# Substitutions in a nanobody against a DUF1491 family protein

The target is a DUF1491 family protein from Rhodospirillales.

Target sequence: MDSVSWDEERIASHVWIMAGIRSSNQRGIPAMLRHRGEAMSGLLLLKIALLDGTARAYTQQRDLDGRLGWMGVPRDEALPEPEIEAYLERTLARDPDLWLVEVEDPQGRNPFAETALG

Starting nanobody, numbered sequentially: QVQLQESGGGLVQAGGSLRLSCTVSGRTSPIAPLGWFRQAAGKGREFVAAMIWVIGTTYHTDSVKGRFTISKDSAKNTMYLQMNSLKPEDTAVYYCAHWAPGVLRLRPSNVDNWGQGTQVTVSS

Co-folded model of the target and the binder:
Amino acid sequence: MDSVSWDEERIASHVWIMAGIRSSNQRGIPAMLRHRGEAMSGLLLLKIALLDGTARAYTQQRDLDGRLGWMGVPRDEALPEPEIEAYLERTLARDPDLWLVEVEDPQGRNPFAETALG
Amino acid sequence: QVQLQESGGGLVQAGGSLRLSCTVSGRTSPIAPLGWFRQAAGKGREFVAAMIWVIGTTYHTDSVKGRFTISKDSAKNTMYLQMNSLKPEDTAVYYCAHWAPGVLRLRPSNVDNWGQGTQVTVSS
């Protein structure tokens, strides 16, 4: 793992991804790392299993200022879980540098979203 | 949104110590960094230290490594900057900062909330 230099304070992907996973689990929303990507710059695929046979998935996007956003994939809706899994499998095959995190939450909460401190 | 309230600034002699506090309230993300900048008279804001709250990863600018320590007390929702071996060059207004979630770089332009600032003056 590369250290951030004094003149270039960069946050590695593995740092913020693990923070999201830990926060989700601390709130009682199971989250797990399914695939480890490239530590410094790997982008995140997020699966949220809704526990009713469907799931949502998201790909990470960043705006011009580097702010994190999320785009629903393959579509912005809950889909049958096998369809989501097939999409994720194809996507990881094309880009193994991606990270894959799975969350189990019937409410579909994003573990990286803002929450009240507590 | 997040709210930041600083305390602990003051006058201290060179070689002394001081601990700054930043109480954090409201809503934030586990991937949003929290930390400190400082601004000496006539200069821009300079990064001092930051942390990722949940995971405990910390960052420090080279000029303060070994002397300043960032830490937290989760029960009090408070972040601290322990400043030891203070030098006159550390004199500045110190700002608590919250960066936008998931930023790649800890630049002032990526800060989405600032504290009010607290003056630290280190006399010779």
């Amino acid at each position: 793992m590369d250290s951030v230099s004094w003149d270039e304070e960069r946050i590695a992907s593995h740092v913020w991804i693990m923070a999201g996973i830990r926060s989700s689990n601390q709130r009682g929303i199971p989250a797990m790392l399914r695939h480890r990507g490239e530590a410094m710059s790997g982008l995140l695929l997020l699966k949220i299993a809704l526990l009713d046979g469907t799931a949502r998935a998201y790909t990470q996007q960043r705006d011009l200022d580097g702010r994190l956003g999320w785009m629903g994939v393959p579509r912005d809706e809950a889909l049958p879980e096998p369809e989501i899994e097939a999409y994720l499998e194809r996507t990881l095959a094309r880009d193994p540098d991606l990270w894959l995190v799975e969350v189990e939450d019937p409410q579909g909460r994003n573990p990286f979203a803002e929450t009240a401190l507590g | 949104q997040v709210q930041l309230q600083e305390s602990g600034g003051g006058l201290v002699q060179a070689g002394g110590s001081l601990r700054l506090s930043c109480t954090v309230s409201g809503r934030t993300s586990p991937i949003a960094p929290l930390g400190w900048f400082r601004q000496a008279a006539g200069k821009g804001r300079e990064f001092v230290a930051a942390m990722i709250w949940v995971i405990g990863t910390t960052y420090h600018t080279d000029s303060v490594k070994g002397r300043f320590t960032i830490s937290k007390d989760s029960a009090k929702n408070t972040m601290y900057l322990q400043m030891n071996s203070l030098k006159p060059e550390d004199t500045a207004v110190y700002y608590c900062a919250h960066w936008a979630p998931g930023v790649l770089r800890l630049r002032p332009s990526n800060v989405d909330n600032w504290g009010q600032g607290t003056q630290v003056t280190v006399s010779s």

All structures and binding changes here are computed predictions, not measurements.

## Step 1: Asp112Thr

Nanobody Asp112, in CDR3, only grazes target Arg67. What does threonine do here?

Prediction: Binding is essentially unchanged, and the starting design remains the reference. Thr112 makes no lasting contact, suggesting that the aspartate contributes little.

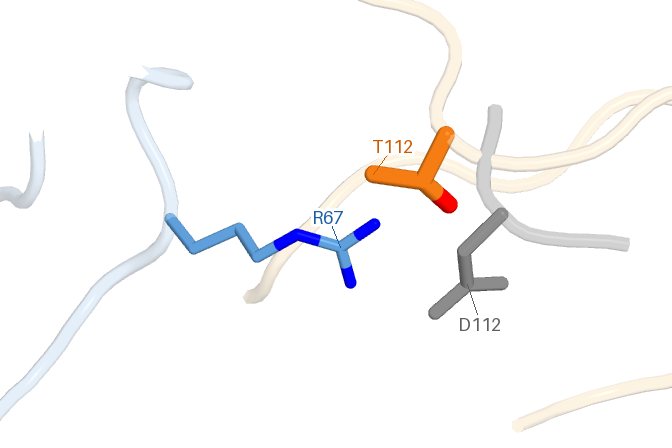
Asp112Thr beside target Arg67, with the old side chain gray, the new one orange and target residues blue. The close-ups each come from a single predicted structure, whose polar contacts are dashed; the discussion ignores those that don't recur across predictions.

## Step 2: Thr28Arg and Leu104Phe

Thr28 in CDR1 pairs its backbone with target Thr115 and touches Leu117. Leu104 in CDR3 pairs likewise with target Ile11 and touches Arg62. What if both grow?

Prediction: The pair is expected to hurt and is dropped. No reliable pose emerges, so contacts cannot explain why.

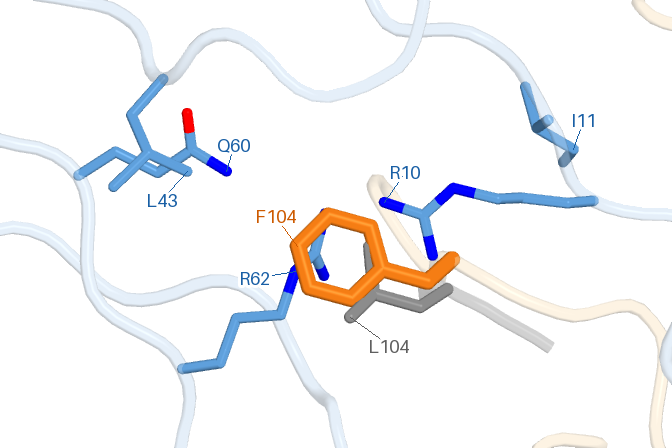
Leu104Phe with target Arg10, Ile11, Leu43, Gln60 and Arg62.

## Step 3: Ile31Leu and Asp112Ser

Ile31 in CDR1 rests against target Trp16 and Phe112, while nanobody Asp112 brushes target Arg67. How do an isomer and a smaller polar residue fare?

Prediction: This variant is predicted to bind far more weakly, and the reference stays. Its pose is uncertain. The aromatic patch may need isoleucine's shape, but neither substitution is tested alone.

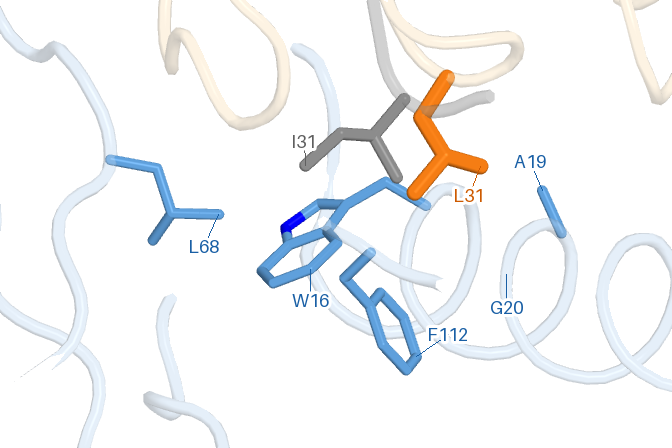
Ile31Leu with target Trp16, Ala19, Gly20, Leu68 and Phe112.

## Step 4: Ile55Trp and Gly102Leu

Ile55 in CDR2 lies against target Met18 and Ala19, and the backbone of Gly102 in CDR3 hydrogen-bonds to target Arg62. What does added bulk do?

Prediction: It is expected to hurt badly and is discarded. The model cannot place the nanobody with confidence, so crowding at either site is only a guess.

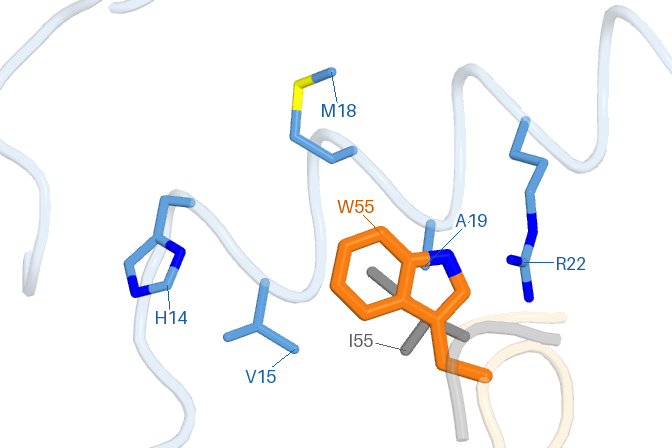
Ile55Trp with target His14, Val15, Met18, Ala19 and Arg22.

## Step 5: Ser29Asn and Asp112Asn

Ser29 in CDR1 hydrogen-bonds to the backbone of target Phe112 and touches Glu114. Nanobody Asp112 skims target Arg67. What happens with asparagine at both?

Prediction: The design is predicted to bind more tightly and becomes the reference. The pose shifts, and nanobody residues 24, 26 and 27 lose contacts. Asn29 bonds to the backbone of target Pro111 and Ala113, and Asn112 to target Arg67 and Glu114. Amides both donate and accept hydrogen bonds, which may suit these partners, though the credit cannot be divided.

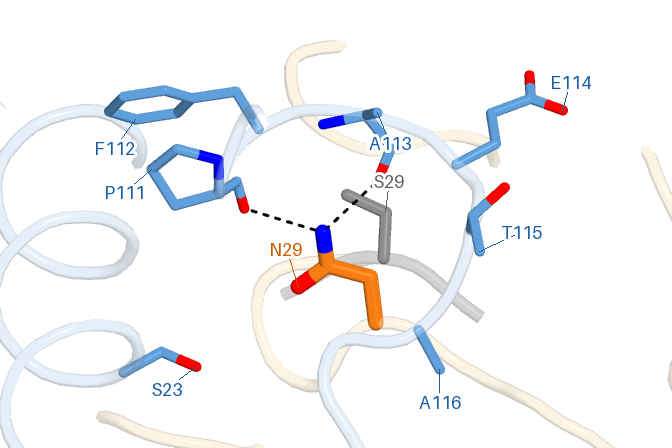
Ser29Asn with target Ser23 and Pro111 through Ala116.

## Step 6: Leu104Ile

Leu104 now touches target Arg10 and Arg62 and makes backbone bonds with Ile11 and Gly66. Does moving its branch point matter?

Prediction: Weaker binding is expected, so leucine stays. Ile104 keeps target Ile11 and Arg62 but loses Arg10 and Gly66. Branching next to the backbone may fit poorly here.

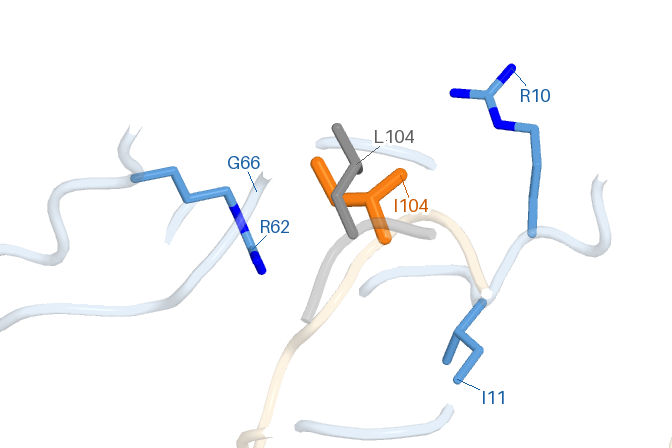
Leu104Ile with target Arg10, Ile11, Arg62 and Gly66.

## Step 7: Asn29Phe and Leu104Trp

Asn29 bonds to the backbone of target Pro111 and Ala113, while Leu104 sits against target Arg10 and Arg62. How do aromatic rings compare?

Prediction: The variant is predicted to bind more weakly and is set aside. Trp104 reaches further, to target Asp63, Arg67 and Leu68, but Phe29 loses both hydrogen bonds. Broader contact may not repay lost polar interactions.

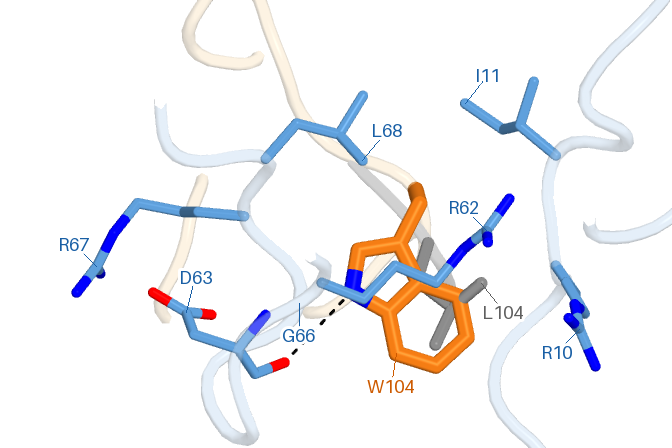
Leu104Trp with target Arg10, Ile11, Arg62, Asp63, Gly66, Arg67 and Leu68.

## Step 8: Leu106Ile and Ser109Gly

In CDR3, Leu106 pairs its backbone with target Glu9 and touches Ile11, while Ser109 hardly reaches target Arg67. What follows from changing both?

Prediction: The pair is expected to hurt greatly, and the reference stands. No dependable pose is found. Glycine might loosen the loop, but the cause is unresolved.

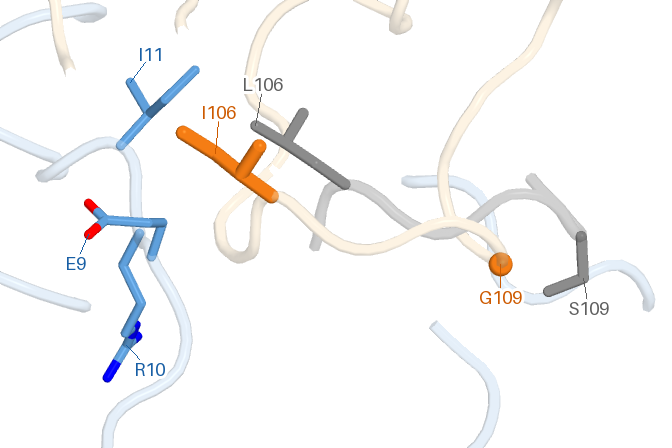
Leu106Ile and Ser109Gly with target Glu9, Arg10 and Ile11.

## Step 9: Pro30Asp

Pro30 in CDR1 makes only glancing contact with target Ser23 and Arg27. What does an acid do there?

Prediction: The substitution is expected to help and is carried forward. Asp30 hydrogen-bonds to target Ser23 and touches Leu117. Nanobody Thr28 gains backbone bonds to target Glu114 and Ala116, while Asn29 loses those to Pro111 and Ala113. Removing the rigid ring may let CDR1 settle along the target's C-terminal tail, and target Arg27 probably favors the negative charge.

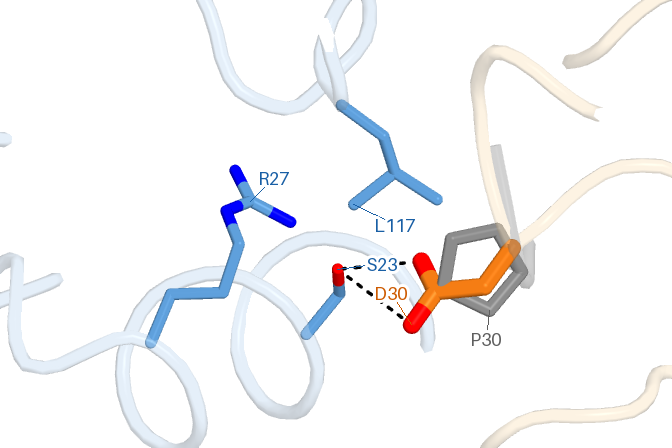
Pro30Asp with target Ser23, Arg27 and Leu117.

## Step 10: Asp30Thr and Val103Ala

Asp30 engages target Ser23 and Leu117, while Val103 in CDR3 just brushes target Ile11. How do threonine and alanine compare?

Prediction: Binding is predicted to be much weaker, so neither is kept. Thr30 loses the bond to target Ser23, nanobody Thr28 loses tail contacts, and Ala103 stays peripheral. This points toward position 30 without isolating it.

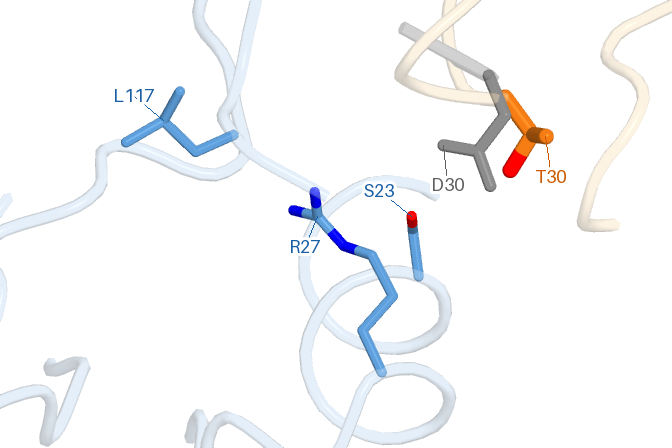
Asp30Thr with target Ser23, Arg27 and Leu117.

## Step 11: Thr57Tyr and Ala100Asn

Thr57 in CDR2 touches target Val15, and Ala100 in CDR3 grazes target Glu114. What do larger side chains bring?

Prediction: They are expected to hurt, leaving the reference in place. Tyr57 still meets only target Val15, and Asn100 makes faint contacts. Nanobody Thr28 and Asp30 lose tail contacts, perhaps because the fit is disturbed from a distance.

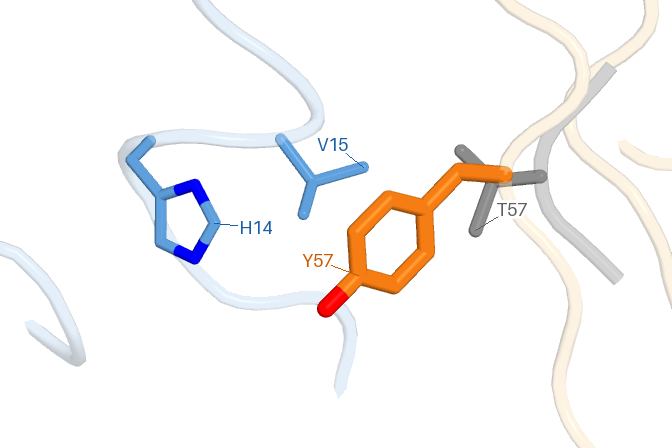
Thr57Tyr with target His14 and Val15.

## Step 12: Pro101Val and Leu104Glu

Pro101 in CDR3 leans on target Glu114. Leu104 pairs its backbone with target Ile11 and touches Arg62. What about valine and glutamate?

Prediction: Tighter binding is expected, making this the new reference. Val101 adds a backbone hydrogen bond to target Glu114, plausibly through the NH that proline lacks. Glu104 keeps leucine's contacts and adds a salt bridge to target Arg62. Either or both could explain the gain.

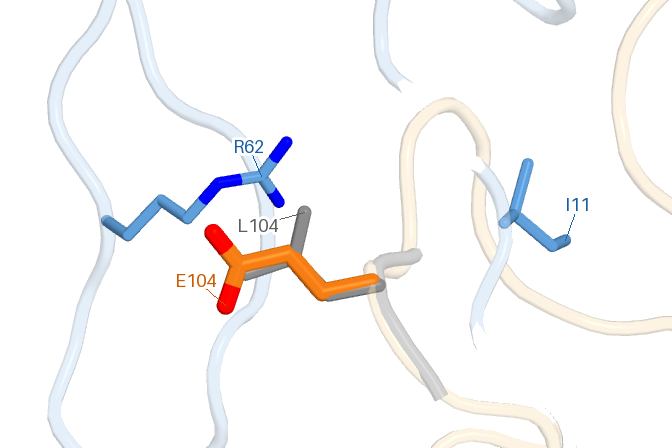
Leu104Glu with target Ile11 and Arg62.

## Step 13: Asn29Pro and Asn112Tyr

Asn29 now bonds to the backbone of target Glu114, and Asn112 to target Arg67 and Glu114. What if rings replace both amides?

Prediction: The result is predicted to bind more weakly, so both asparagines stay. Neither replacement bonds to target Glu114, although Tyr112 still bonds to Arg67. Nanobody Thr28 also loses tail contacts, possibly because proline constrains the loop.

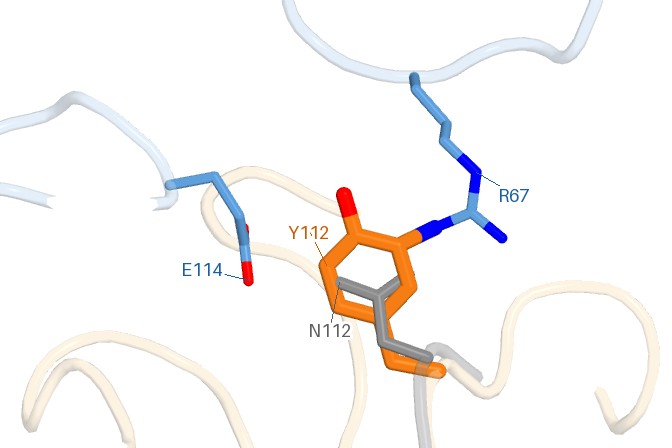
Asn112Tyr with target Arg67 and Glu114.

## Step 14: Thr28Arg and Val103Leu

Thr28 runs along target Glu114 through Leu117, making several backbone bonds. Val103 lightly touches target Ile11, Arg62 and Gly66. What does lengthening both do?

Prediction: It is expected to hurt, and the reference holds. Leu103 reaches target Arg67, but Arg28 merely grazes Glu114. The long side chain probably cannot sit as close to the tail.

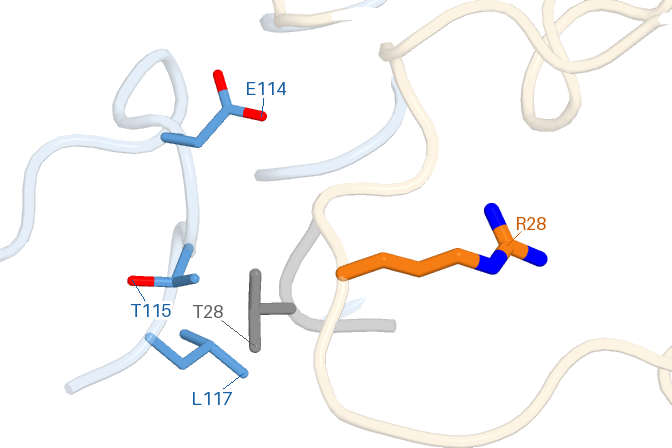
Thr28Arg with target Glu114, Thr115 and Leu117.

## Step 15: Thr28Ile and Val54Ala

Thr28 bonds to the target's tail, while Val54 in CDR2 nestles against helix residues Ala19, Arg22 and Ser23 of the target. How do isoleucine and alanine fare?

Prediction: Far weaker binding is predicted, and both are dropped. Ile28 loses the backbone bonds, and Ala54 only skims target Ser23. Loosening two contact patches together may explain the size of the loss.

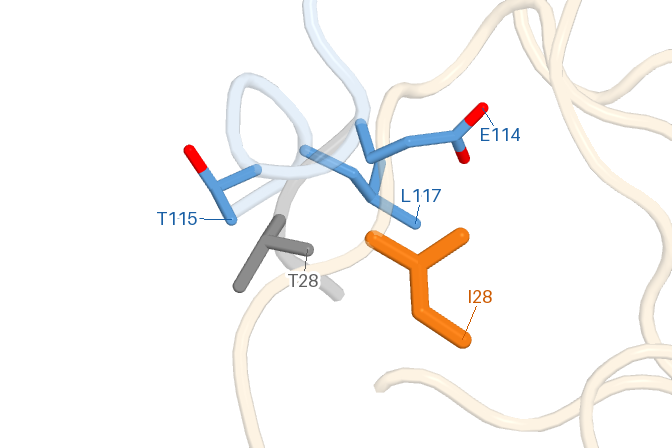
Thr28Ile with target Glu114, Thr115 and Leu117.

## Step 16: Tyr59Phe and Leu106Ile

Tyr59 in CDR2 touches target Ile11, as does Leu106, whose backbone pairs with target Glu9. What do two conservative substitutions do?

Prediction: They are expected to hurt and are not kept. Ile106 retains leucine's contacts, but Phe59 eases away from target Ile11, and nanobody Arg105 from target Arg10. These small changes explain little.

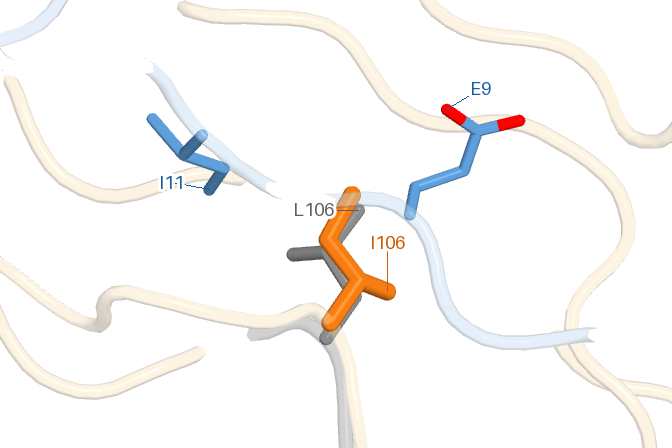
Leu106Ile with target Glu9 and Ile11.

## Step 17: Thr28Val and Val54Lys

Thr28 holds target Glu114 through Leu117, and Val54 covers target Ala19, Arg22 and Ser23. What happens with valine and lysine?

Prediction: The variant is predicted to bind much more weakly, so the reference is retained. Lys54 bonds to target Gln26 but leaves Ala19 and Arg22. Val28 loses the tail bonds despite matching threonine's shape, suggesting that the hydroxyl matters, though position 28 never changes alone.

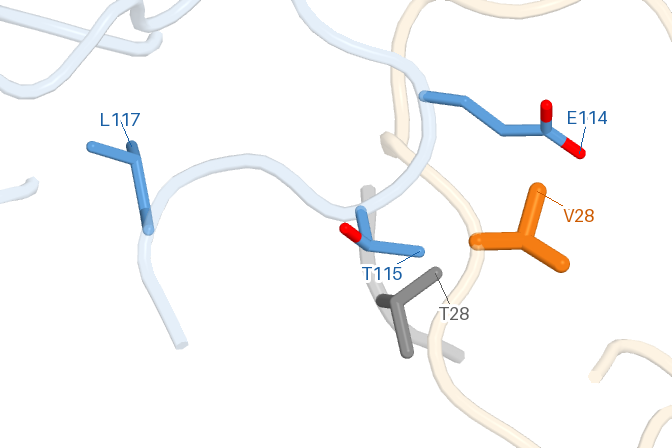
Thr28Val with target Glu114, Thr115 and Leu117.

## The final design

The best design comes from step 12 and carries Ser29Asn, Pro30Asp, Pro101Val, Leu104Glu and Asp112Asn. It is predicted to bind far more tightly than the start, with a confidently modelled interface.

Final sequence: QVQLQESGGGLVQAGGSLRLSCTVSGRTNDIAPLGWFRQAAGKGREFVAAMIWVIGTTYHTDSVKGRFTISKDSAKNTMYLQMNSLKPEDTAVYYCAHWAVGVERLRPSNVNNWGQGTQVTVSS

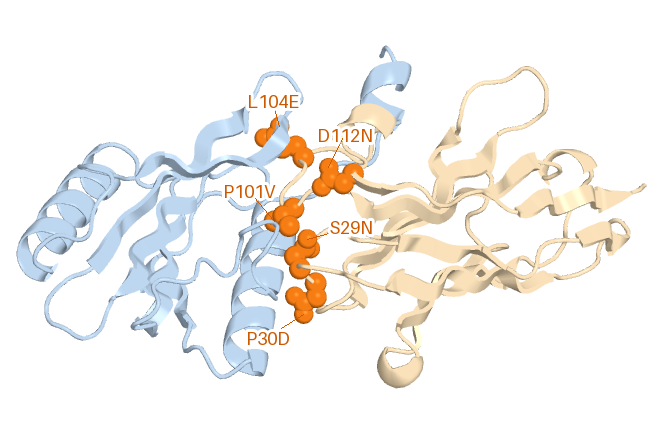
The final complex, with the target pale blue, the nanobody pale orange and side chains that differ from the start as orange spheres.

## What this target wants from a binder

Along the target's tail, the predictions favor small polar residues that hydrogen-bond to its backbone, namely nanobody Thr28 and Asn29. Beside them, Asp30 bonds to target Ser23 and, in the final model, forms a salt bridge with target Arg27.

Against the target helix from Val15 to Ser23, they favor medium, branched side chains: nanobody Ile31, Val54, Ile55 and Thr57.

In CDR3, nanobody Glu104 and Leu106 pair their backbones with target Ile11 and Glu9. The favored design also offers an acid at 104 for target Arg62, a backbone NH at 101 for target Glu114, and an amide at 112 linking target Arg67 and Glu114.

The predictions discourage replacing Thr28, proline at 29 or 30, isoleucine at 104 or 106, and added aromatic bulk. Most of these warnings rest on paired substitutions, so they are less certain for any single position.